Substitutions in a minibinder against dephospho-CoA kinase

The target is dephospho-CoA kinase from an unclassified Bacteroidota organism: MLRIGLTGGIGSGKTTVAKIFAKLNVPIFYGDDEAKKILISNNVKQMLKEEWGEEVFYDNKDVNKAALANIVFNDVVELQKLNGIIHPELLNEFDKWAIDKENEGYKYVILEAAILFEAGFQAFVNKTICVSATDEERIERVLKRDKATREQVISRMKNQWPQKKVIEISDYEIKNSSSDMILETIANLHNLFLN

The starting binder has 78 residues: MSEAEQIADAMIKYFAFVLEEVKKASKEDREELFEEYKSDFLFNSKIFFDPGDEDEEEAFDLPMEAATEAKDLVEELL

In silico complex, binder last:
Amino acid sequence: MLRIGLTGGIGSGKTTVAKIFAKLNVPIFYGDDEAKKILISNNVKQMLKEEWGEEVFYDNKDVNKAALANIVFNDVVELQKLNGIIHPELLNEFDKWAIDKENEGYKYVILEAAILFEAGFQAFVNKTICVSATDEERIERVLKRDKATREQVISRMKNQWPQKKVIEISDYEIKNSSSDMILETIANLHNLFLN
Amino acid sequence: MSEAEQIADAMIKYFAFVLEEVKKASKEDREELFEEYKSDFLFNSKIFFDPGDEDEEEAFDLPMEAATEAKDLVEELL
């Protein structure tokens, strides 16, 4: 079974592409959402408690994210410890989920993440797709969607890897410059991954 | 300070520690080491911020700008 990584920079339309694959009955693992669930899992909470104690929890046993941030961003070793807790658990959850989907007869699955390469999630997948659009299309979409200024949108784009770099290292590109082109491209990739 | 602002402040300070560690490395290793520490940062950022929340996205801009500024400083050390 193929494991496909789906990424795209701010304003590219990655969420639209993911929704279309989901309507084609493709299982999607939303990496960003699943990483948040890992943090609040009983297994991870126990590991956090063993490493940093009660200080990183509220009285109700919820994780105190501000306290945790103040500890783990205090030096490179502390952040490596957190990564060493979360990364193996996220990989294990994705692997278990993917095995279940293979046993259910699915031919491929998608791991969706906004900063797939920047965060190292490509290590979990066999092939990658970059959803792209022109810089002006990306800016326009964000300006219509968000109460951001053009300068804020450009700054956010600069904080991600350049789209050209992400396209060059991805196995496939979906150009989101026309909805008709996007549907045909998705259908072609869908047929490719089924075989 | 809001929770998001406290988290952002901690994340900004991280890059001062990254620069300290990178300076200890040989010139040949500095860029690779910086990218490794930034990858740890980016991976774990997903736990602390929801990029779909407007307030959290705005609070995340400053830590990401700090990452960019730190990279520029590493390049000056090469």

The site is mostly helical. Binder helix 1 lies along target A69, F73 and V76, helix 2 meets target L39, L79 and I86, and helix 3 reaches target D146, R156 and N159. Nothing here is measured: the structures and all changes in binding are a model's predictions.

Each variant is compared with the parent, the best design so far, and its substitutions carry forward only if it does better. Residues belong to the binder unless marked as the target's.

What follows from A10E with Y14L? In helix 1, A10 rests against target A69, N70 and F73, and Y14 against target F73, V76 and L79.

Prediction: A large loss, with no reliable bound arrangement. Glutamate may crowd the alanine's space, or leucine may be a poor substitute for the ring.

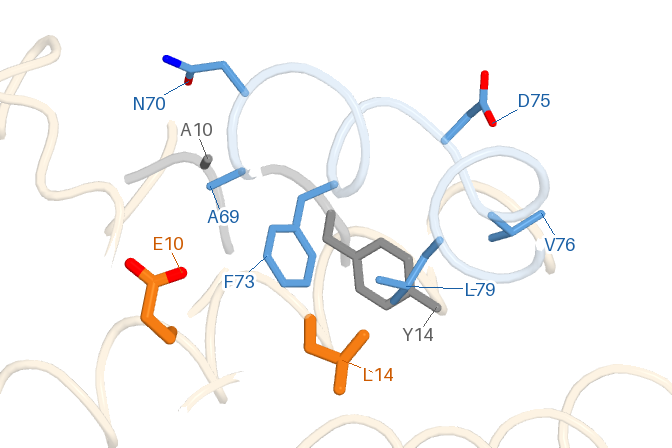
A10E and Y14L on the parent's pose near target A69, F73 and L79, with old side chains gray, new ones orange and target residues blue. These views use one predicted model apiece and draw its polar contacts as dashes; some don't hold up in repeat predictions, and the text doesn't count them.

How does Y14W fare with E57K? Y14 covers target F73, V76 and L79, while E57 in helix 3 sits near the like charge of target D146.

Prediction: Computed binding is essentially unchanged. W14 keeps those neighbors and adds target D75, and K57 forms a salt bridge with target D146, but F41 leaves target F73. A larger aromatic seems tolerated at 14.

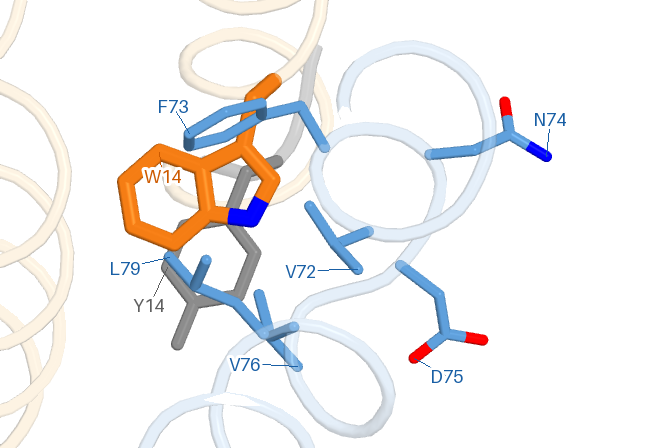
Y14W beside target F73, D75, V76 and L79.

What do A10W and F43S do together? A10 faces target A69, N70 and F73, and F43 in helix 2 nestles among target I86, H87, L90 and F121.

Prediction: Computed binding goes down sharply. W10 hydrogen-bonds to target N70 and S43 to target N83 and H87, but the binder shifts and the start of helix 1 loses contacts. Bulk at 10 and lost hydrophobic burial at 43 are both plausible causes.

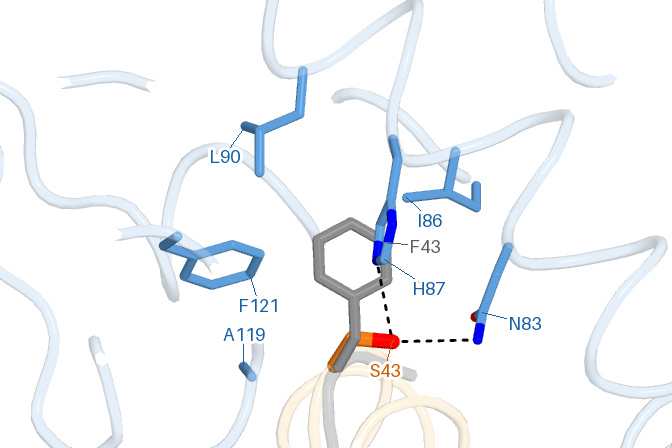
F43S among target N83, I86, H87 and F121.

What about L42R, K46R, D61W and M64T? In helix 2, L42 grazes target I115 and K46 meets target D32. In helix 3, D61 pairs with target R156 and M64 touches target N159.

Prediction: The predicted loss is large. R42 reaches target Q160, R46 forms a salt bridge with target D32, and T64 meets target R156. W61 trades its charge pair for a surface including target I10 and V153. These contacts do not explain the loss.

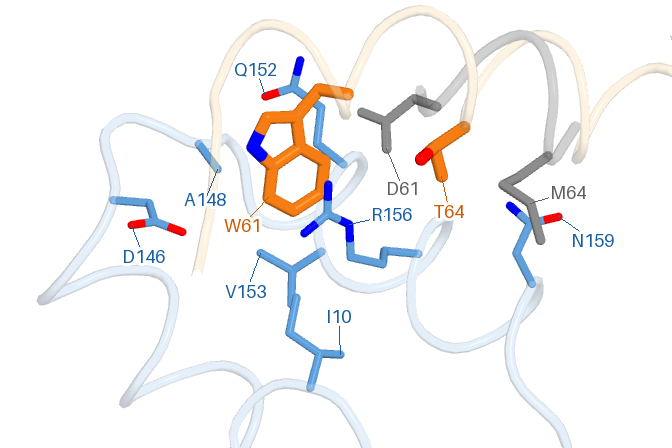
D61W and M64T near target I10, V153, R156 and N159.

How does helix 1 respond to Y14D and F17Q? Y14 lies over target F73, V76 and L79, and F17 touches target N74.

Prediction: Computed binding drops steeply, and the binder cannot be placed with confidence. A carboxylate probably suits this hydrophobic patch poorly, though F17Q may contribute.

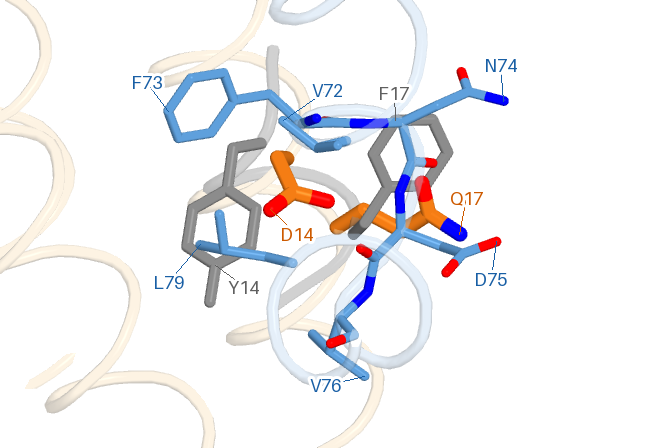
Y14D and F17Q on the parent's pose near target F73, N74 and L79.

What comes of A10T, E21D, L42R and P51A? A10 adjoins target A69, N70 and F73, and E21 touches target V76. L42 only brushes target I115, as the loop residue P51 does target K36.

Prediction: A large predicted loss leaves no dependable complex to inspect. Even branched threonine may be too big at 10, but the other substitutions cloud that inference.

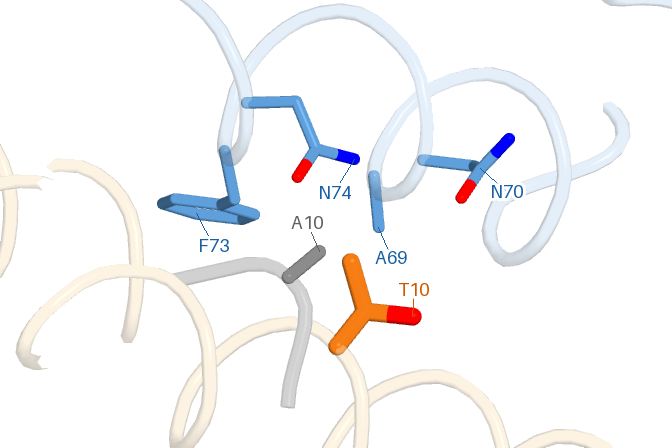
A10T beside target A69, N70 and F73.

What happens in helix 2 with Y37H and F43W? Y37 touches target V76, and F43 sits among target I86, H87, L90 and F121.

Prediction: Computed binding goes down. H37 keeps its partner, while W43 hydrogen-bonds to target H87 and reaches target A35 and I115 but leaves target I86. The indole may fit this hollow less well than a phenyl ring.

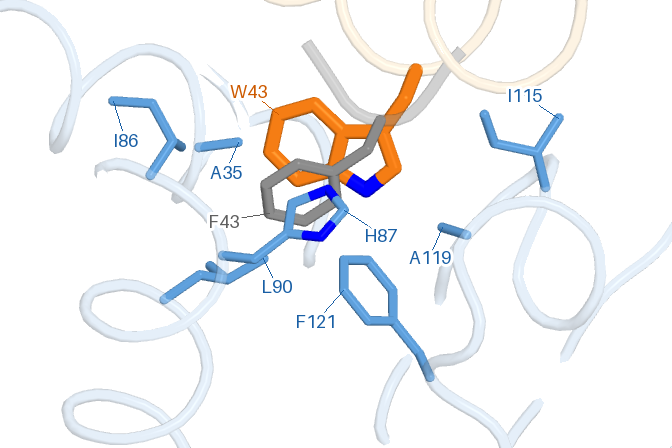
F43W among target A35, I86, H87 and I115.

How do F49Q and D61S compare with the parent? The loop residue F49 skims target K36, and D61 forms a salt bridge with target R156.

Prediction: Computed binding holds about level. Q49 meets target K36 and makes a backbone hydrogen bond with target K65, while S61 has no lasting partner. Either the salt bridge matters little or the new contacts offset its removal.

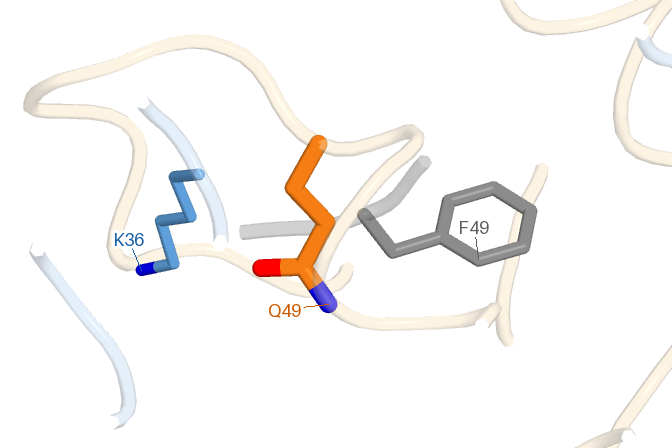
F49Q beside target K36.

What is the effect of I7L with I47F? I7 in helix 1 contacts target K65, A66 and A69, and I47 in helix 2 contacts target L39 and I86.

Prediction: The pair brings a predicted loss. F47 adds target A35, but L7 retains only target K65, and E3 loses its hydrogen bond to target Y58. The ring may be too bulky, or leucine's shape less suitable at 7.

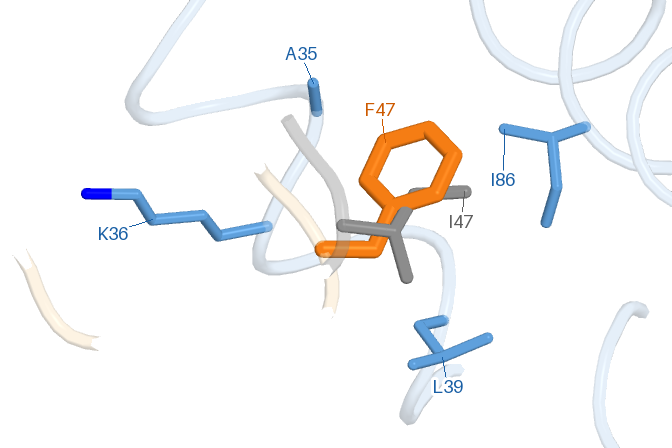
I47F near target A35, L39 and I86.

Where do L42R and D61E lead? L42 lies at the edge of target I115, and D61 pairs with target R156.

Prediction: Computed binding falls, although E61 keeps the salt bridge and R42 adds one to target E118. The contacts offer no clear reason. L42R recurs in losing variants, but never alone.

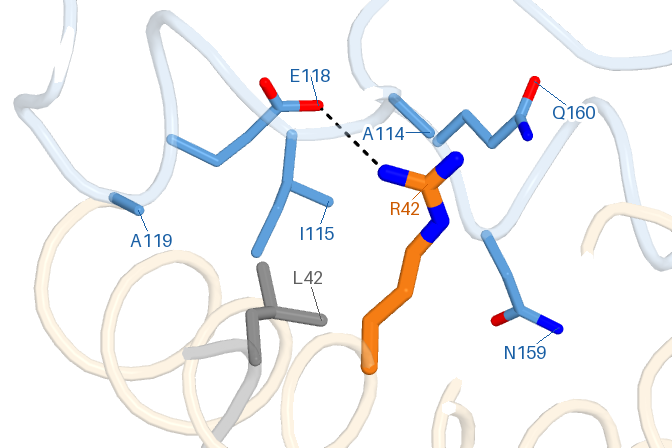
L42R near target I115, E118 and Q160.

What do M11Y and F17S bring to helix 1? M11 leans on target F73, and F17 on target N74.

Prediction: A loss in computed binding. Y11 stays on target F73 and S17 hydrogen-bonds to the backbone of target V76, while E3 parts from target Y58 and I7 from target K65 and A66. The helix may be settling differently at the expense of its first turns.

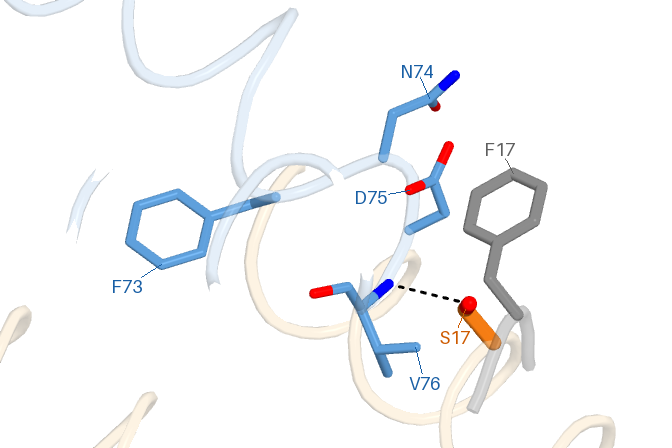
F17S beside target N74, D75 and V76.

How about Q6L with N44K? Q6 in helix 1 touches target A66, and N44 in helix 2 touches target L79.

Prediction: Computed binding goes down. L6 keeps its neighbor, and K44 extends along target F73, L79 and L82 and hydrogen-bonds to target N83. However, Y14 and E21 leave target V76, and F41 leaves target F73. A charge in such hydrophobic surroundings may be costly.

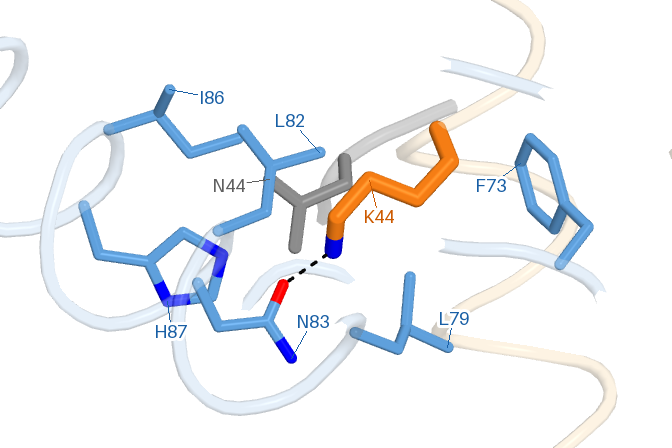
N44K among target F73, L79, L82 and N83.

What results from E3L and E21K, at opposite ends of helix 1? E3 hydrogen-bonds to target Y58, and E21 rests against target V76.

Prediction: This is a large predicted loss. L3 touches target A66 but cannot make the hydrogen bond, and K21 finds no stable partner. The glutamates may help seat the helix, though their separate roles are unresolved.

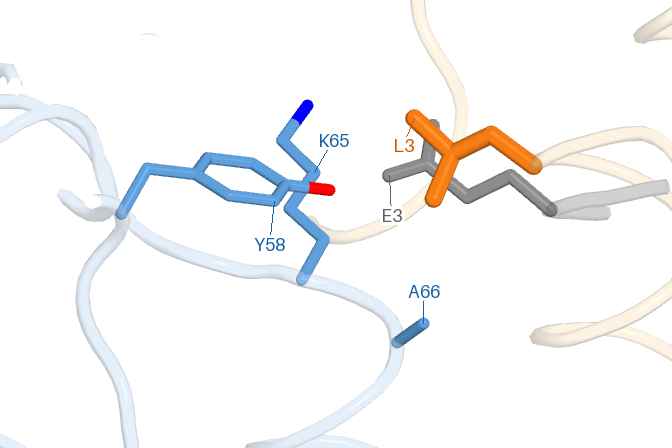
E3L near target Y58, K65 and A66.

How about F17I with N44Q? F17 contacts target N74, and N44 contacts target L79.

Prediction: Computed binding goes up, and this variant becomes the parent. I17 keeps its partner. Q44 spans target F73, L79 and L82 and hydrogen-bonds to target N83, while D40 gains a hydrogen bond to target Q80. Glutamine offers much of lysine's reach without the charge, which may help, as may I17.

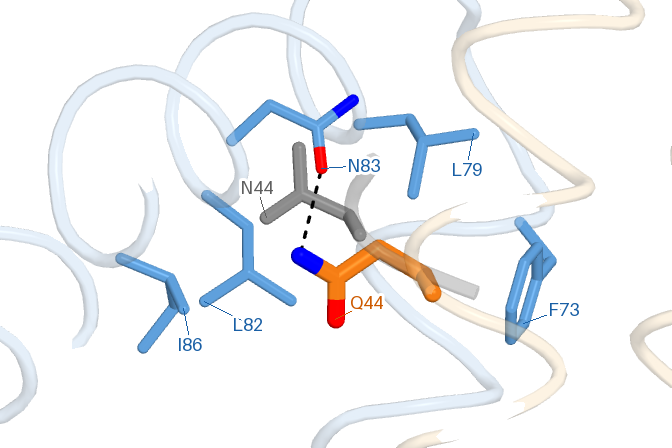
N44Q among target F73, L79, L82 and N83.

What happens in helix 2 with F41L and Q44A? F41 touches target F73, while Q44 lies along target F73, L79 and L82 and hydrogen-bonds to target N83.

Prediction: A predicted gain, so both carry forward. L41 and A44 each touch target F73, and K46 gains a salt bridge to target D32. The glutamine's hydrogen bond appears dispensable; smaller, helix-favoring side chains may let helix 2 sit more snugly.

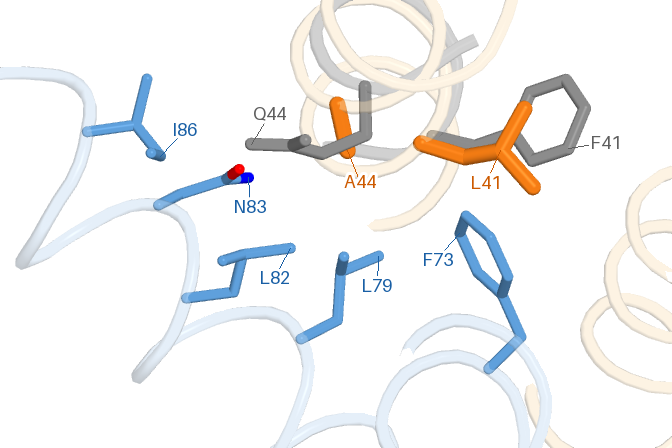
Q44A and F41L near target F73, L79 and N83.

What do I47V and P63V do? I47 contacts target A35, L39, L82 and I86, whereas P63 in helix 3 has no regular contact with the target.

Prediction: Computed binding rises, and both join the parent. V47 fits against target I38, L39 and I86 and retains a backbone hydrogen bond to target K65. V63 stays off the interface. The smaller side chain may fit better at 47, or removing proline may steady helix 3.

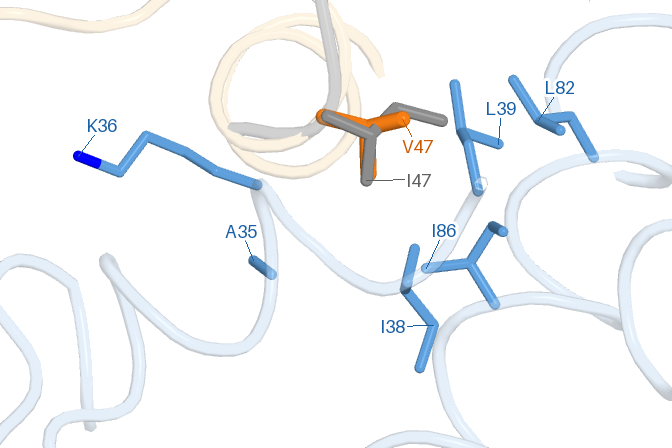
I47V among target I38, L39 and I86.

How do E31L, E57L, L62Q and T68V fare? E31 in helix 2 and L62 in helix 3 lack lasting target partners. E57 lies near acidic target D146, and T68 hydrogen-bonds to target S155 and N159.

Prediction: The set gives a predicted gain and is kept. L57 lies against target D146 and R156, and V68 against target S155 and K158, while L31 and Q62 remain unengaged. Nonpolar contact with the carbon portions of these polar target residues may help, but no substitution is isolated.

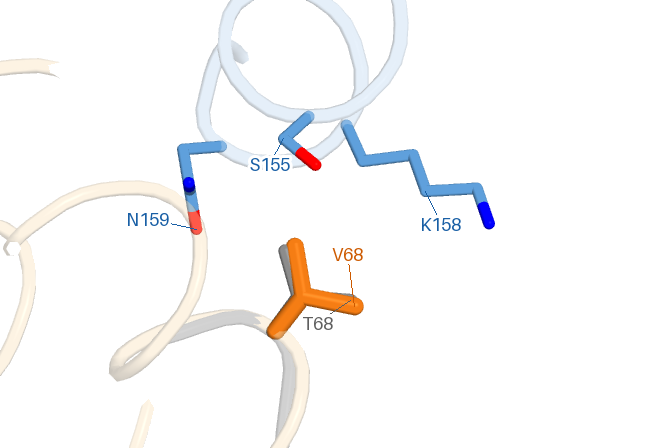
T68V beside target S155, K158 and N159.

What follows from E3P, F43L, F48Q and L57S? E3 hydrogen-bonds to target Y58, and L57 touches target D146 and R156. F43 sits by target I86, H87 and F121, and F48 in helix 2 by target L68, V72, F73 and L82.

Prediction: Computed binding goes far down, with no trustworthy placement, so the parent stands. Losing both rings probably strips hydrophobic support from helix 2, although the other substitutions could contribute.

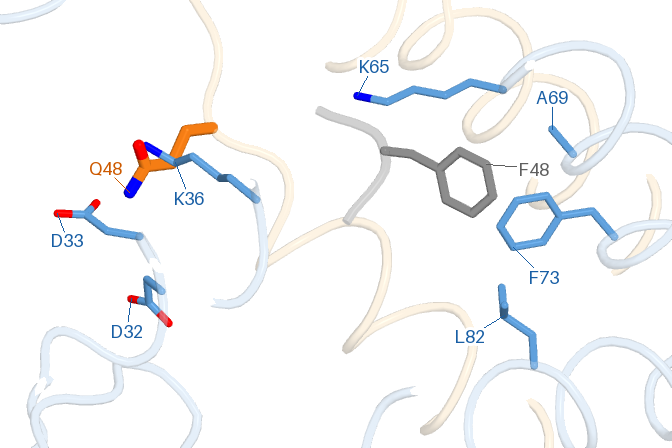
F48Q on the parent's pose near target K65, A69, F73 and L82.

The best design carries F17I, E31L, F41L, N44A, I47V, E57L, L62Q, P63V and T68V. It shows a large predicted gain over the start and a confidently modelled interface: MSEAEQIADAMIKYFAIVLEEVKKASKEDRLELFEEYKSDLLFASKVFFDPGDEDELEAFDQVMEAAVEAKDLVEELL

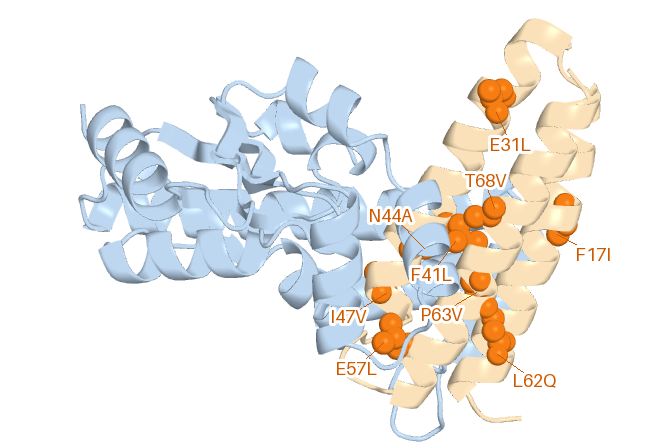
The final complex, with the target pale blue, the binder pale orange and side chains that differ from the start as orange spheres.

The predictions favor a hydrophobic center around target F73, built from small A10, an aromatic at 14, M11, L41, A44 and F48. They also favor phenylalanine at 43 against target I86, H87 and F121, and compact valine at 47 against target L39. Helix 3 does best with nonpolar residues at 57 and 68 and no proline at 63. At the rim, the best design keeps E3 by target Y58, E21 by target V76 and K46 by target D32, while the salt bridge from D61 seems more negotiable.

The predictions argue against enlarging 10 or 47, removing the rings at 14, 43 or 48, placing positive charge at 42 or 44, and replacing E3 and E21 together. Because every variant combines substitutions, each preference for a single position remains an inference.